# Shaping a nanobody to fit a bacterial DUF2288 protein

A binding site that mixes nonpolar side chains with charges and exposed backbone poses a chemical problem: a binder must bury the hydrophobic surface while giving each polar group it covers a partner in place of water. The target here, a bacterial DUF2288 domain-containing protein, presents such a site, with aliphatic side chains on its helices and aspartates in its loops. All structures and binding effects below come from a computer model, and none has been measured.

Target sequence: MPDLRAELIANLDESEWEWLIPHVKRDAVILVTPKLNLLDVGIAIAGDKISEVQQWIDQQLLAKPSTVQLGEWNANPNKRFSTLIIQPYVLIQEIPTTSE

Starting nanobody: EVQLVESGGGVVQPGRSLRLSCAASGFLMIFSIMHWVRQAPGKGLEWIGNIVGWSNINYNPSLKSLVTISRDDSTNTLYLQMNSLRAEDTAIYYCARSDPLNYDSYGDIDSFQYWGKGTLVTVSS

Residues are numbered sequentially along each chain, without an antibody numbering scheme.

All three binding loops (CDRs) of the starting nanobody reach the target. In CDR1, Leu28 and Phe31 cover a helical patch that includes target Ile45, Ile50 and Val53, and Phe27 rests on target Asp48. In CDR2, Trp54 lies among target Asp27, Ile30, Ala63, Lys64 and Tyr89. In CDR3, Arg97 forms a salt bridge with target Asp48, and Tyr103 meets target Gln87.

Each mutant is built from and compared with the working design, the best sequence so far.

## Mutant 1

Ile30→Leu + Phe31→Leu is predicted to be beneficial. Binder position 30 hydrogen-bonds to target Tyr89 through its backbone, with either side chain. Leu31 keeps the phenylalanine's contacts with target Ile45 and Val53 but gives up those with target Ile30, Ile57 and Tyr89. The smaller residue may sit more comfortably against the helices, although the contacts alone do not explain the gain. Both substitutions enter the working design.

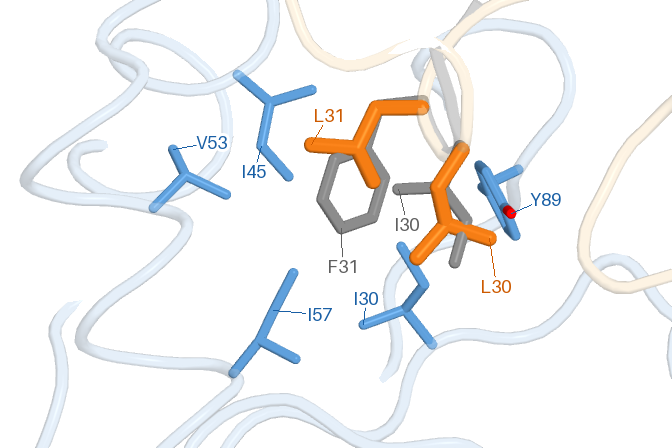
Ile30→Leu + Phe31→Leu, with old side chains in gray, new ones in orange, and target Ile30, Ile45, Val53, Ile57 and Tyr89 in blue. Only one of the repeated predictions is pictured each time, with dashes for its possible hydrogen bonds; the text follows the consensus of the predictions, so the two can differ.

## Mutant 2

With Leu28→His + Ser55→Met, predicted binding is far weaker, and the pair is discarded. The model finds no reliable placement for this mutant, so only the old contacts can be read. Leu28 lies against target Ile50 and Val53, a nonpolar surface probably ill suited to histidine. Ser55 hydrogen-bonds to target Asp27 through both backbone and hydroxyl, and methionine cannot stand in for the hydroxyl.

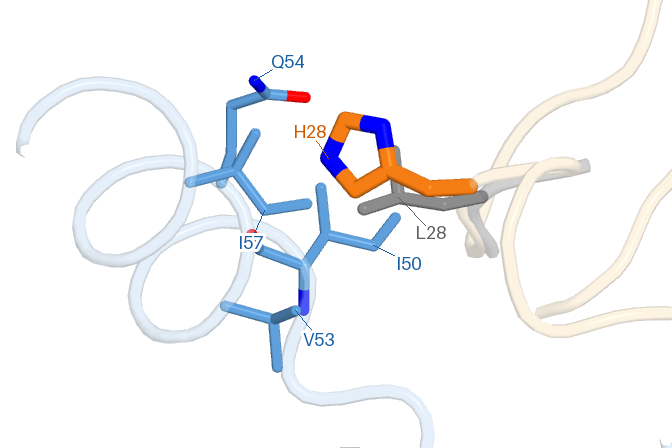
Leu28→His, superimposed on the earlier pose, with target Ile50, Val53, Gln54 and Ile57.

## Mutant 3

Ile33→Thr + Tyr106→Pro outperforms the working design in silico. Thr33 only grazes target Pro88, against which Ile33 packs, while Pro106 brushes target Gln87 where Tyr106 has no lasting contact. The larger change is at binder Tyr103, which now packs against target Asn11 and Ile85 and hydrogen-bonds to the Ile85 backbone. The benefit may therefore be indirect, perhaps through proline restricting the shape of CDR3. Both substitutions are carried forward.

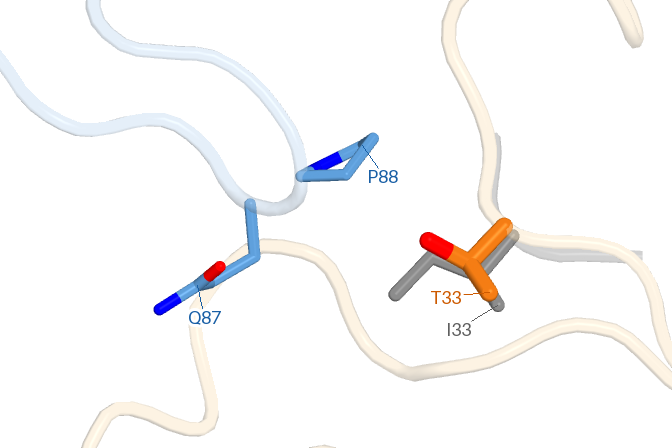
Ile33→Thr with target Gln87 and Pro88.

## Mutant 4

Val52→Pro + Tyr103→Thr is predicted to be strongly deleterious and is not kept. No dependable structure of the complex emerges. In the working design, Val52 touches target Pro88, and Tyr103 spans target Asn11, Ile85 and Gln87. Threonine is probably too short to reproduce that reach, and proline may distort the CDR2 backbone. Either could account for the loss.

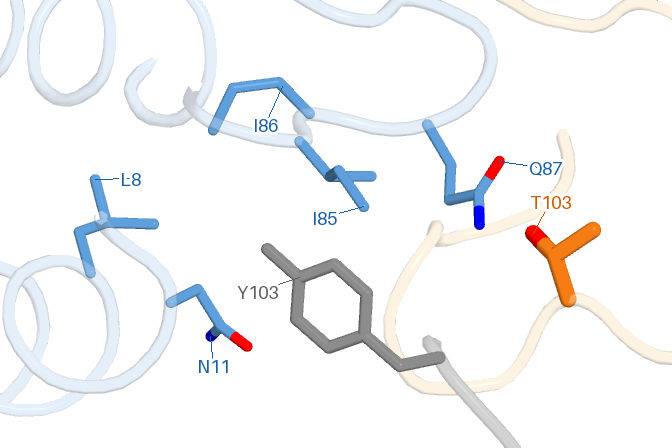
Tyr103→Thr, superimposed on the earlier pose, with target Leu8, Asn11, Ile85, Ile86 and Gln87.

## Mutant 5

Leu28→Thr + Gly53→Val is predicted to destabilize the complex greatly, so the working design stands. The mutant's binding mode is uncertain. Threonine offers less nonpolar surface than Leu28, which in the working design lies on target Ile50 and Gln54. Gly53 hydrogen-bonds through its backbone to target Tyr89. Glycine fits tight spaces and adopts backbone angles that other residues resist, so a branched side chain may prevent this approach.

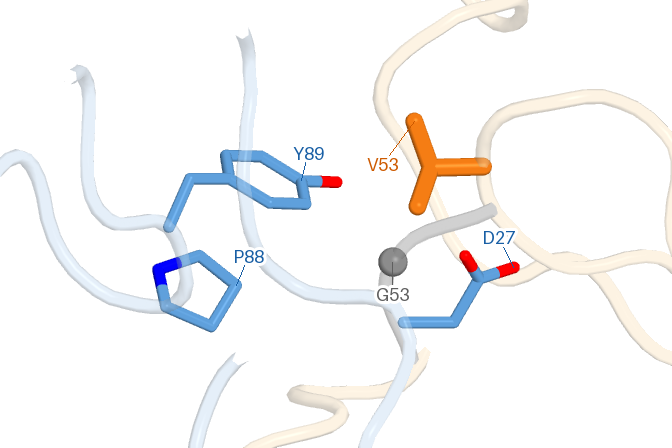
Gly53→Val with target Asp27, Pro88 and Tyr89.

## Mutant 6

Trp54→Arg + Arg97→Asn underperforms by a wide margin in silico and is dropped. The model cannot place it with confidence, but the original residues show what is at stake. Besides its broad packing, Trp54 hydrogen-bonds through its indole to the backbone of target Val29, and through its own backbone to target Asp27 and Tyr89. Arginine is unlikely to fill the ring's place and could bring a positive charge near target Lys64. Neutral Asn97, meanwhile, cannot form the salt bridge to target Asp48.

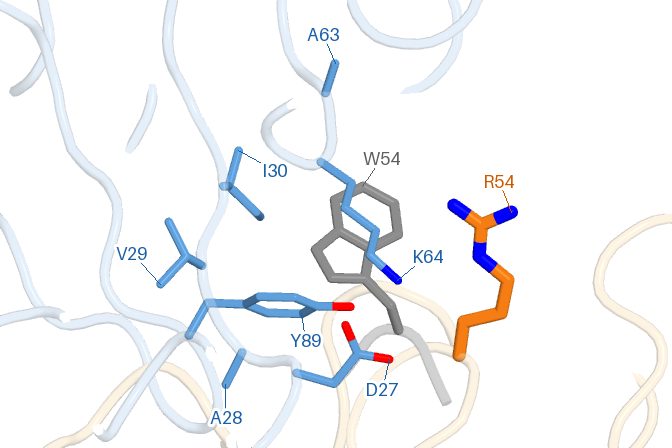
Trp54→Arg, superimposed on the earlier pose, with target Asp27, Val29, Ile30, Ala63, Lys64 and Tyr89.

## Mutant 7

With Leu28→Ile + Leu101→Ile, the modelled interaction gets much weaker, and both leucines stay. Leu28 packs against target Ile50 and Gln54, whereas Leu101 only skims target residues such as Leu4, Leu8 and Ala46. Isoleucine has the same size but branches closer to the backbone, which may alter packing or loop shape. With no trustworthy pose for the mutant, the size of the loss remains unexplained.

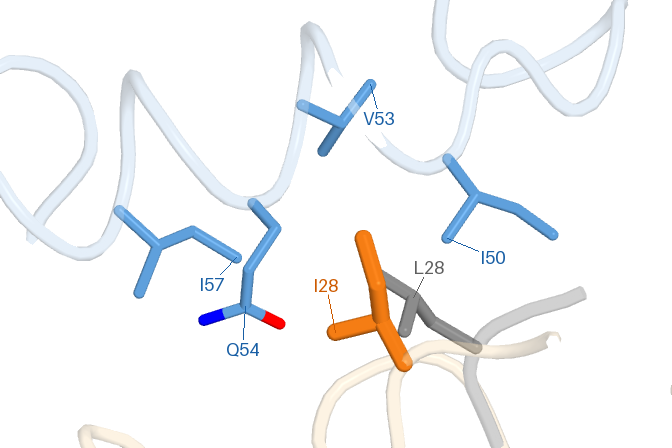
Leu28→Ile with target Ile50, Val53, Gln54 and Ile57.

## Mutant 8

Ser32→Arg + Ser98→Thr is predicted to stabilize the complex greatly. Ser32 makes only glancing contact with target Pro88. Arg32 forms a salt bridge with target Asp48 and a hydrogen bond to the backbone of target Ile45. Arginine suits such a spot because its long chain ends in a positive group able to donate hydrogen bonds in several directions. Position 98 has no persistent target contact before or after, so Arg32 is the likelier cause, though it is not tested alone. Both join the working design.

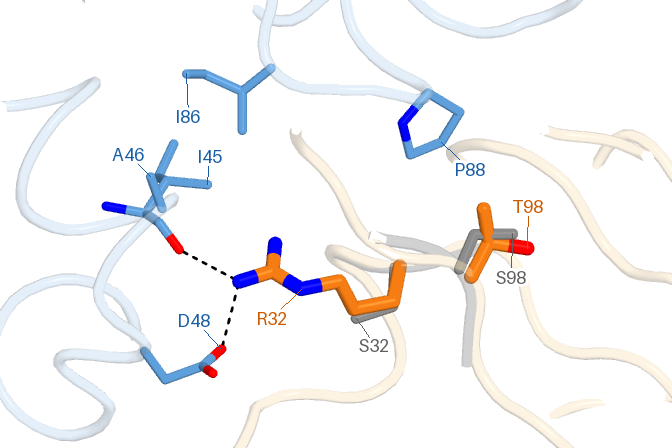
Ser32→Arg + Ser98→Thr with target Ile45, Ala46, Asp48, Ile86 and Pro88.

## Mutant 9

Arg32→Tyr + Pro100→Thr makes predicted binding far weaker and is rejected. Tyr32 still hydrogen-bonds to target Asp48, but the charge pairing and the bond to target Ile45 are gone. Thr100 hardly meets target Gln87, with which Pro100 forms a backbone-to-backbone hydrogen bond. Elsewhere, Phe27 and Arg97 lose their interactions with target Asp48, and Val52 its packing on target Pro88. A neutral hydrogen bond appears a poor replacement for the salt bridge, although losing proline's rigidity may also matter.

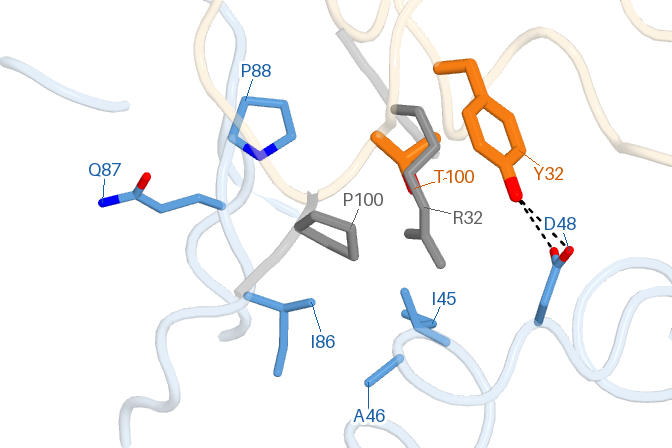
Arg32→Tyr + Pro100→Thr with target Ile45, Asp48, Gln87 and Pro88.

## Mutant 10

Gly26→Ile + Asp99→Arg is predicted to be deleterious and is set aside. Like the glycine, Ile26 only brushes target Asp48 and Ile50. Arg99 loses the aspartate's faint contact with target Gln87, and Tyr103 lets go of target Ile85 and Gln87. This suggests that a substitution at the margin of the interface can displace a more engaged part of CDR3.

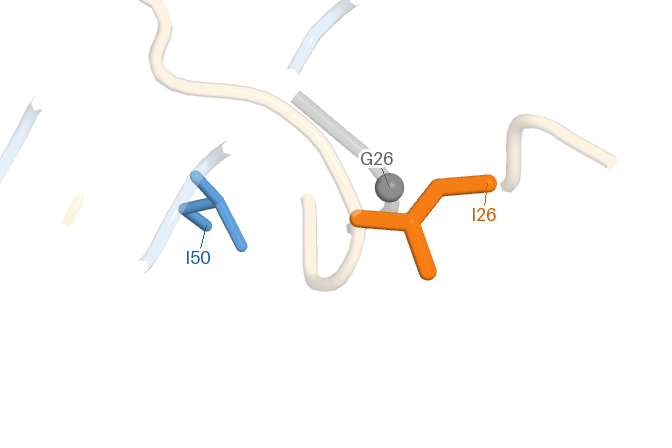
Gly26→Ile with target Ile50.

## Mutant 11

Gly53→Met + Trp54→Met severely underperforms the working design in silico and is not adopted. Its position on the target is unresolved. The original residues both direct backbone hydrogen bonds to target Tyr89. Met53 probably crowds this segment, while Met54, though hydrophobic, has neither the flat ring nor the NH that bonds to target Val29.

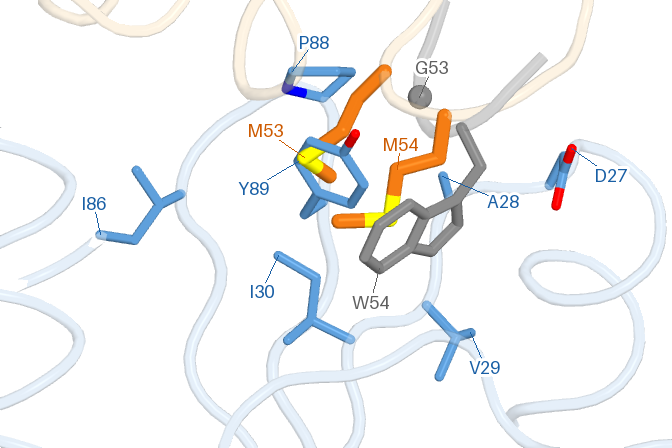
Gly53→Met + Trp54→Met, superimposed on the earlier pose, with target Asp27, Val29, Ile30, Pro88 and Tyr89.

## Mutant 12

With Val52→Ala + Trp54→Pro, the modelled interaction gets far weaker, and neither substitution is kept. Ala52 scarcely reaches target Pro88. Pro54 retains only packing against target Asp27, with none of the tryptophan's hydrogen bonds. In CDR1, Leu28 loses target Gln54, and Leu31 trades target Ile45 and Val53 for Tyr89. Leu101 gains packing on target Leu8 and Ala46. The nanobody seems to settle differently without the indole, and the new contacts do not compensate.

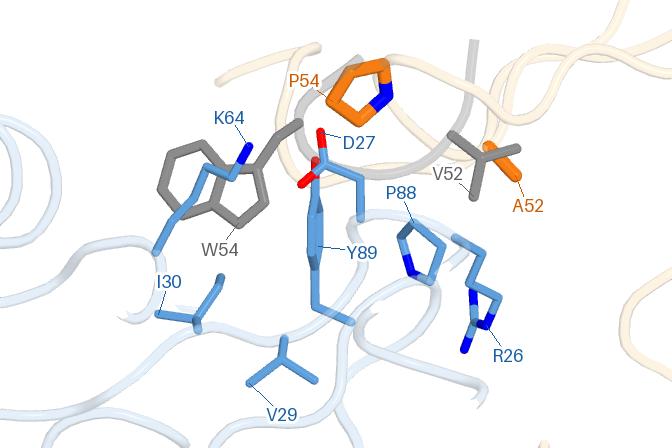
Val52→Ala + Trp54→Pro with target Asp27, Val29, Ile30, Lys64, Pro88 and Tyr89.

## Mutant 13

Leu30→Ile + Val52→Ala is predicted to be neutral, leaving the working design unchanged. Binder Ile30 keeps the backbone hydrogen bond to target Tyr89, and here Ala52 packs against target Pro88 as valine does. Unless the two effects cancel, both changes are tolerated. That points to Trp54→Pro as the main liability in mutant 12, and to Phe31→Leu as the likelier benefit in mutant 1.

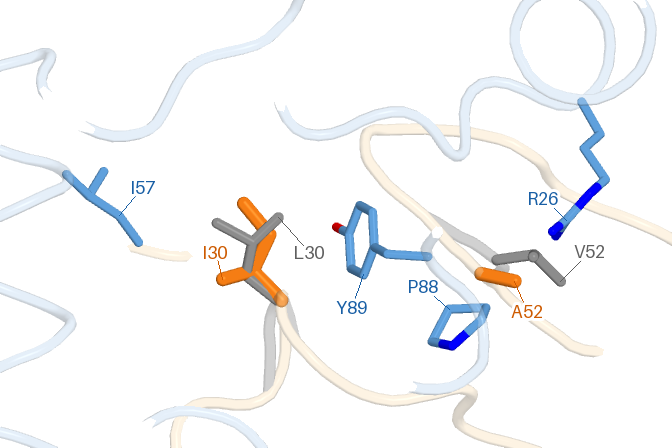
Leu30→Ile + Val52→Ala with target Arg26, Ile57, Pro88 and Tyr89.

## Mutant 14

Arg32→Ser + Tyr103→Thr is predicted to be highly deleterious and is discarded. Ser32 has no stable target contact, forfeiting the arginine's bonds to target Ile45 and Asp48. Thr103 loses the packing and hydrogen bond at target Ile85 and merely grazes target Gln87. Leu31 gains contact with target Tyr89. Both shortened side chains seem to fall short of their partners, but their shares of the loss cannot be separated.

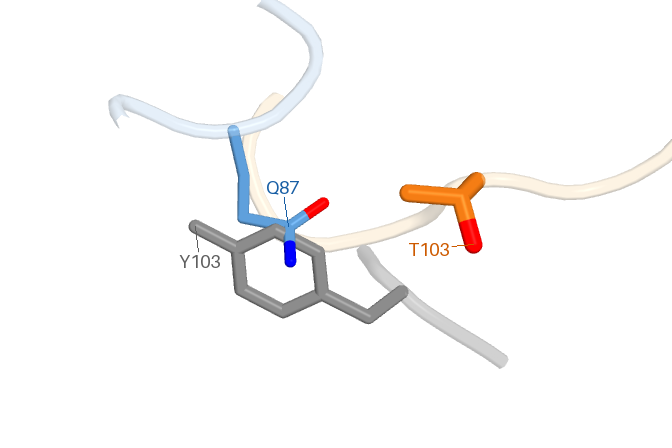
Tyr103→Thr with target Gln87, the earlier binder superimposed on the new pose.

## Mutant 15

For Phe27→His + Asn56→Asp, predicted binding is much weaker, so the pair is dropped. His27 still packs against target Asp48. Asn56 lies on target Arg26 and hydrogen-bonds to its backbone, whereas Asp56 hardly touches it, and neighbouring Ser55 loses its backbone bond to target Asp27. Aspartate might look a natural partner for arginine, but it lacks asparagine's hydrogen-bond donor and may be repelled by target Asp27. A contribution from His27 cannot be excluded.

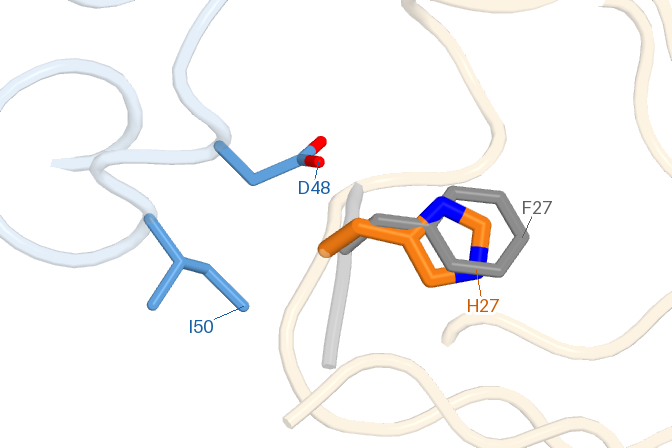
Phe27→His with target Asp48 and Ile50.

## Mutant 16

Val52→Pro + Asn102→Ser is predicted to destabilize the complex and is not retained. The substituted positions keep their contacts, 52 packing against target Pro88 and 102 brushing target Gln87. However, Gly53 loses its hydrogen bond to target Tyr89, and Trp54 loses those to the backbone of target Asp27 and Val29, while Ser55 gains one to the backbone of target Arg26. Since alanine appears tolerated at 52, proline's backbone constraint is a likelier cause than the loss of valine.

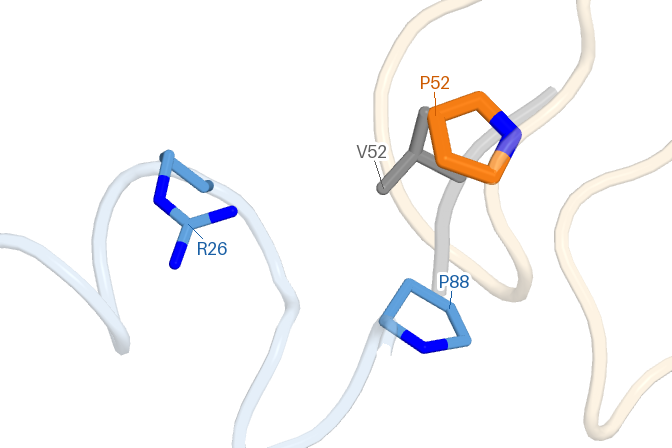
Val52→Pro with target Arg26 and Pro88.

## Mutant 17

Gly26→Phe + Trp54→Val underperforms in silico, and the working design stands. Position 26 remains at the fringe of target Asp48 and Ile50. Val54 keeps packing on target Asp27 and Tyr89 and the backbone bond to the latter, but loses the tryptophan's other contacts. Leu28 leaves target Val53 and Gln54, Leu31 leaves target Ile45, and Leu101 gains target Leu8 and Ala46. The resemblance to mutant 12 suggests that Trp54 also helps seat CDR1.

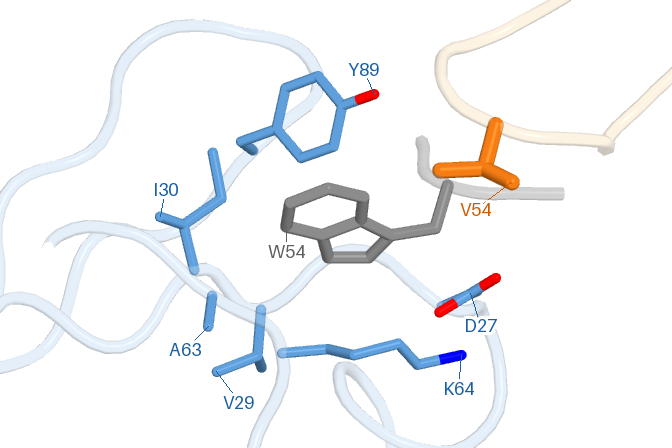
Trp54→Val with target Asp27, Val29, Ile30, Ala63, Lys64 and Tyr89.

## Mutant 18

With Leu31→Tyr + Gly53→Ile, the modelled interaction gets much weaker, and the mutant is rejected. It has no reliable pose. Tyrosine brings bulk and a hydroxyl to the position facing target Ile45 and Val53, although the starting design accommodates phenylalanine there. Isoleucine may obstruct the backbone bond to target Tyr89. Valine, methionine and isoleucine at binder position 53 all accompany large losses, which implicates the missing glycine without isolating it.

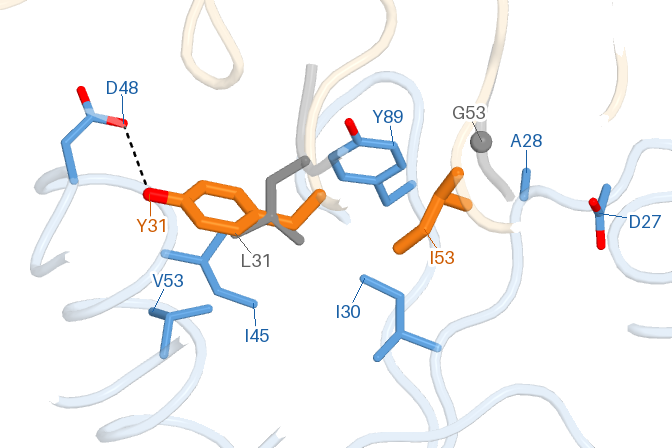
Leu31→Tyr + Gly53→Ile with target Asp27, Ile30, Ile45, Asp48, Val53 and Tyr89.

## The resulting design

The best design overall is mutant 8, which carries Ile30→Leu + Phe31→Leu + Ser32→Arg + Ile33→Thr + Ser98→Thr + Tyr106→Pro. Its predicted binding is far stronger than that of the starting nanobody, and its interface is modelled with confidence.

Final sequence: EVQLVESGGGVVQPGRSLRLSCAASGFLMLLRTMHWVRQAPGKGLEWIGNIVGWSNINYNPSLKSLVTISRDDSTNTLYLQMNSLRAEDTAIYYCARTDPLNYDSPGDIDSFQYWGKGTLVTVSS

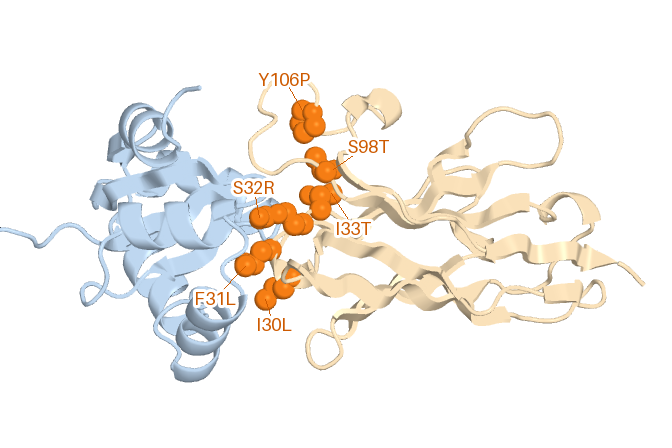
The final complex, with the target in pale blue, the binder in pale orange and side chains that differ from the start as orange spheres.

## What this target wants from a binder

Because the substitutions come in pairs, preferences at single positions are inferences. In CDR1, the predictions favor leucines at 28 and 31 against the helical patch of target Ile45, Ile50 and Val53. Around target Asp48 they favor positive charge from Arg32 and Arg97, with Phe27 packed alongside.

In CDR2, they favor glycine at 53 and tryptophan at 54, combining aromatic packing with hydrogen bonds to target Asp27, Val29 and Tyr89. The neutral donors Ser55 and Asn56 suit the target's Arg26–Asp27 segment. In CDR3, they favor Pro100 pairing with the backbone of target Gln87, and a tyrosine at 103 positioned to reach target Ile85.

Binder position 30 appears to accept leucine or isoleucine, and 52 valine or alanine. The predictions disfavor proline at 52, bulky residues at 53, replacing the indole at 54, an acid at 56, polar or β-branched residues at 28, and giving up the charge at 32 or the reach at 103.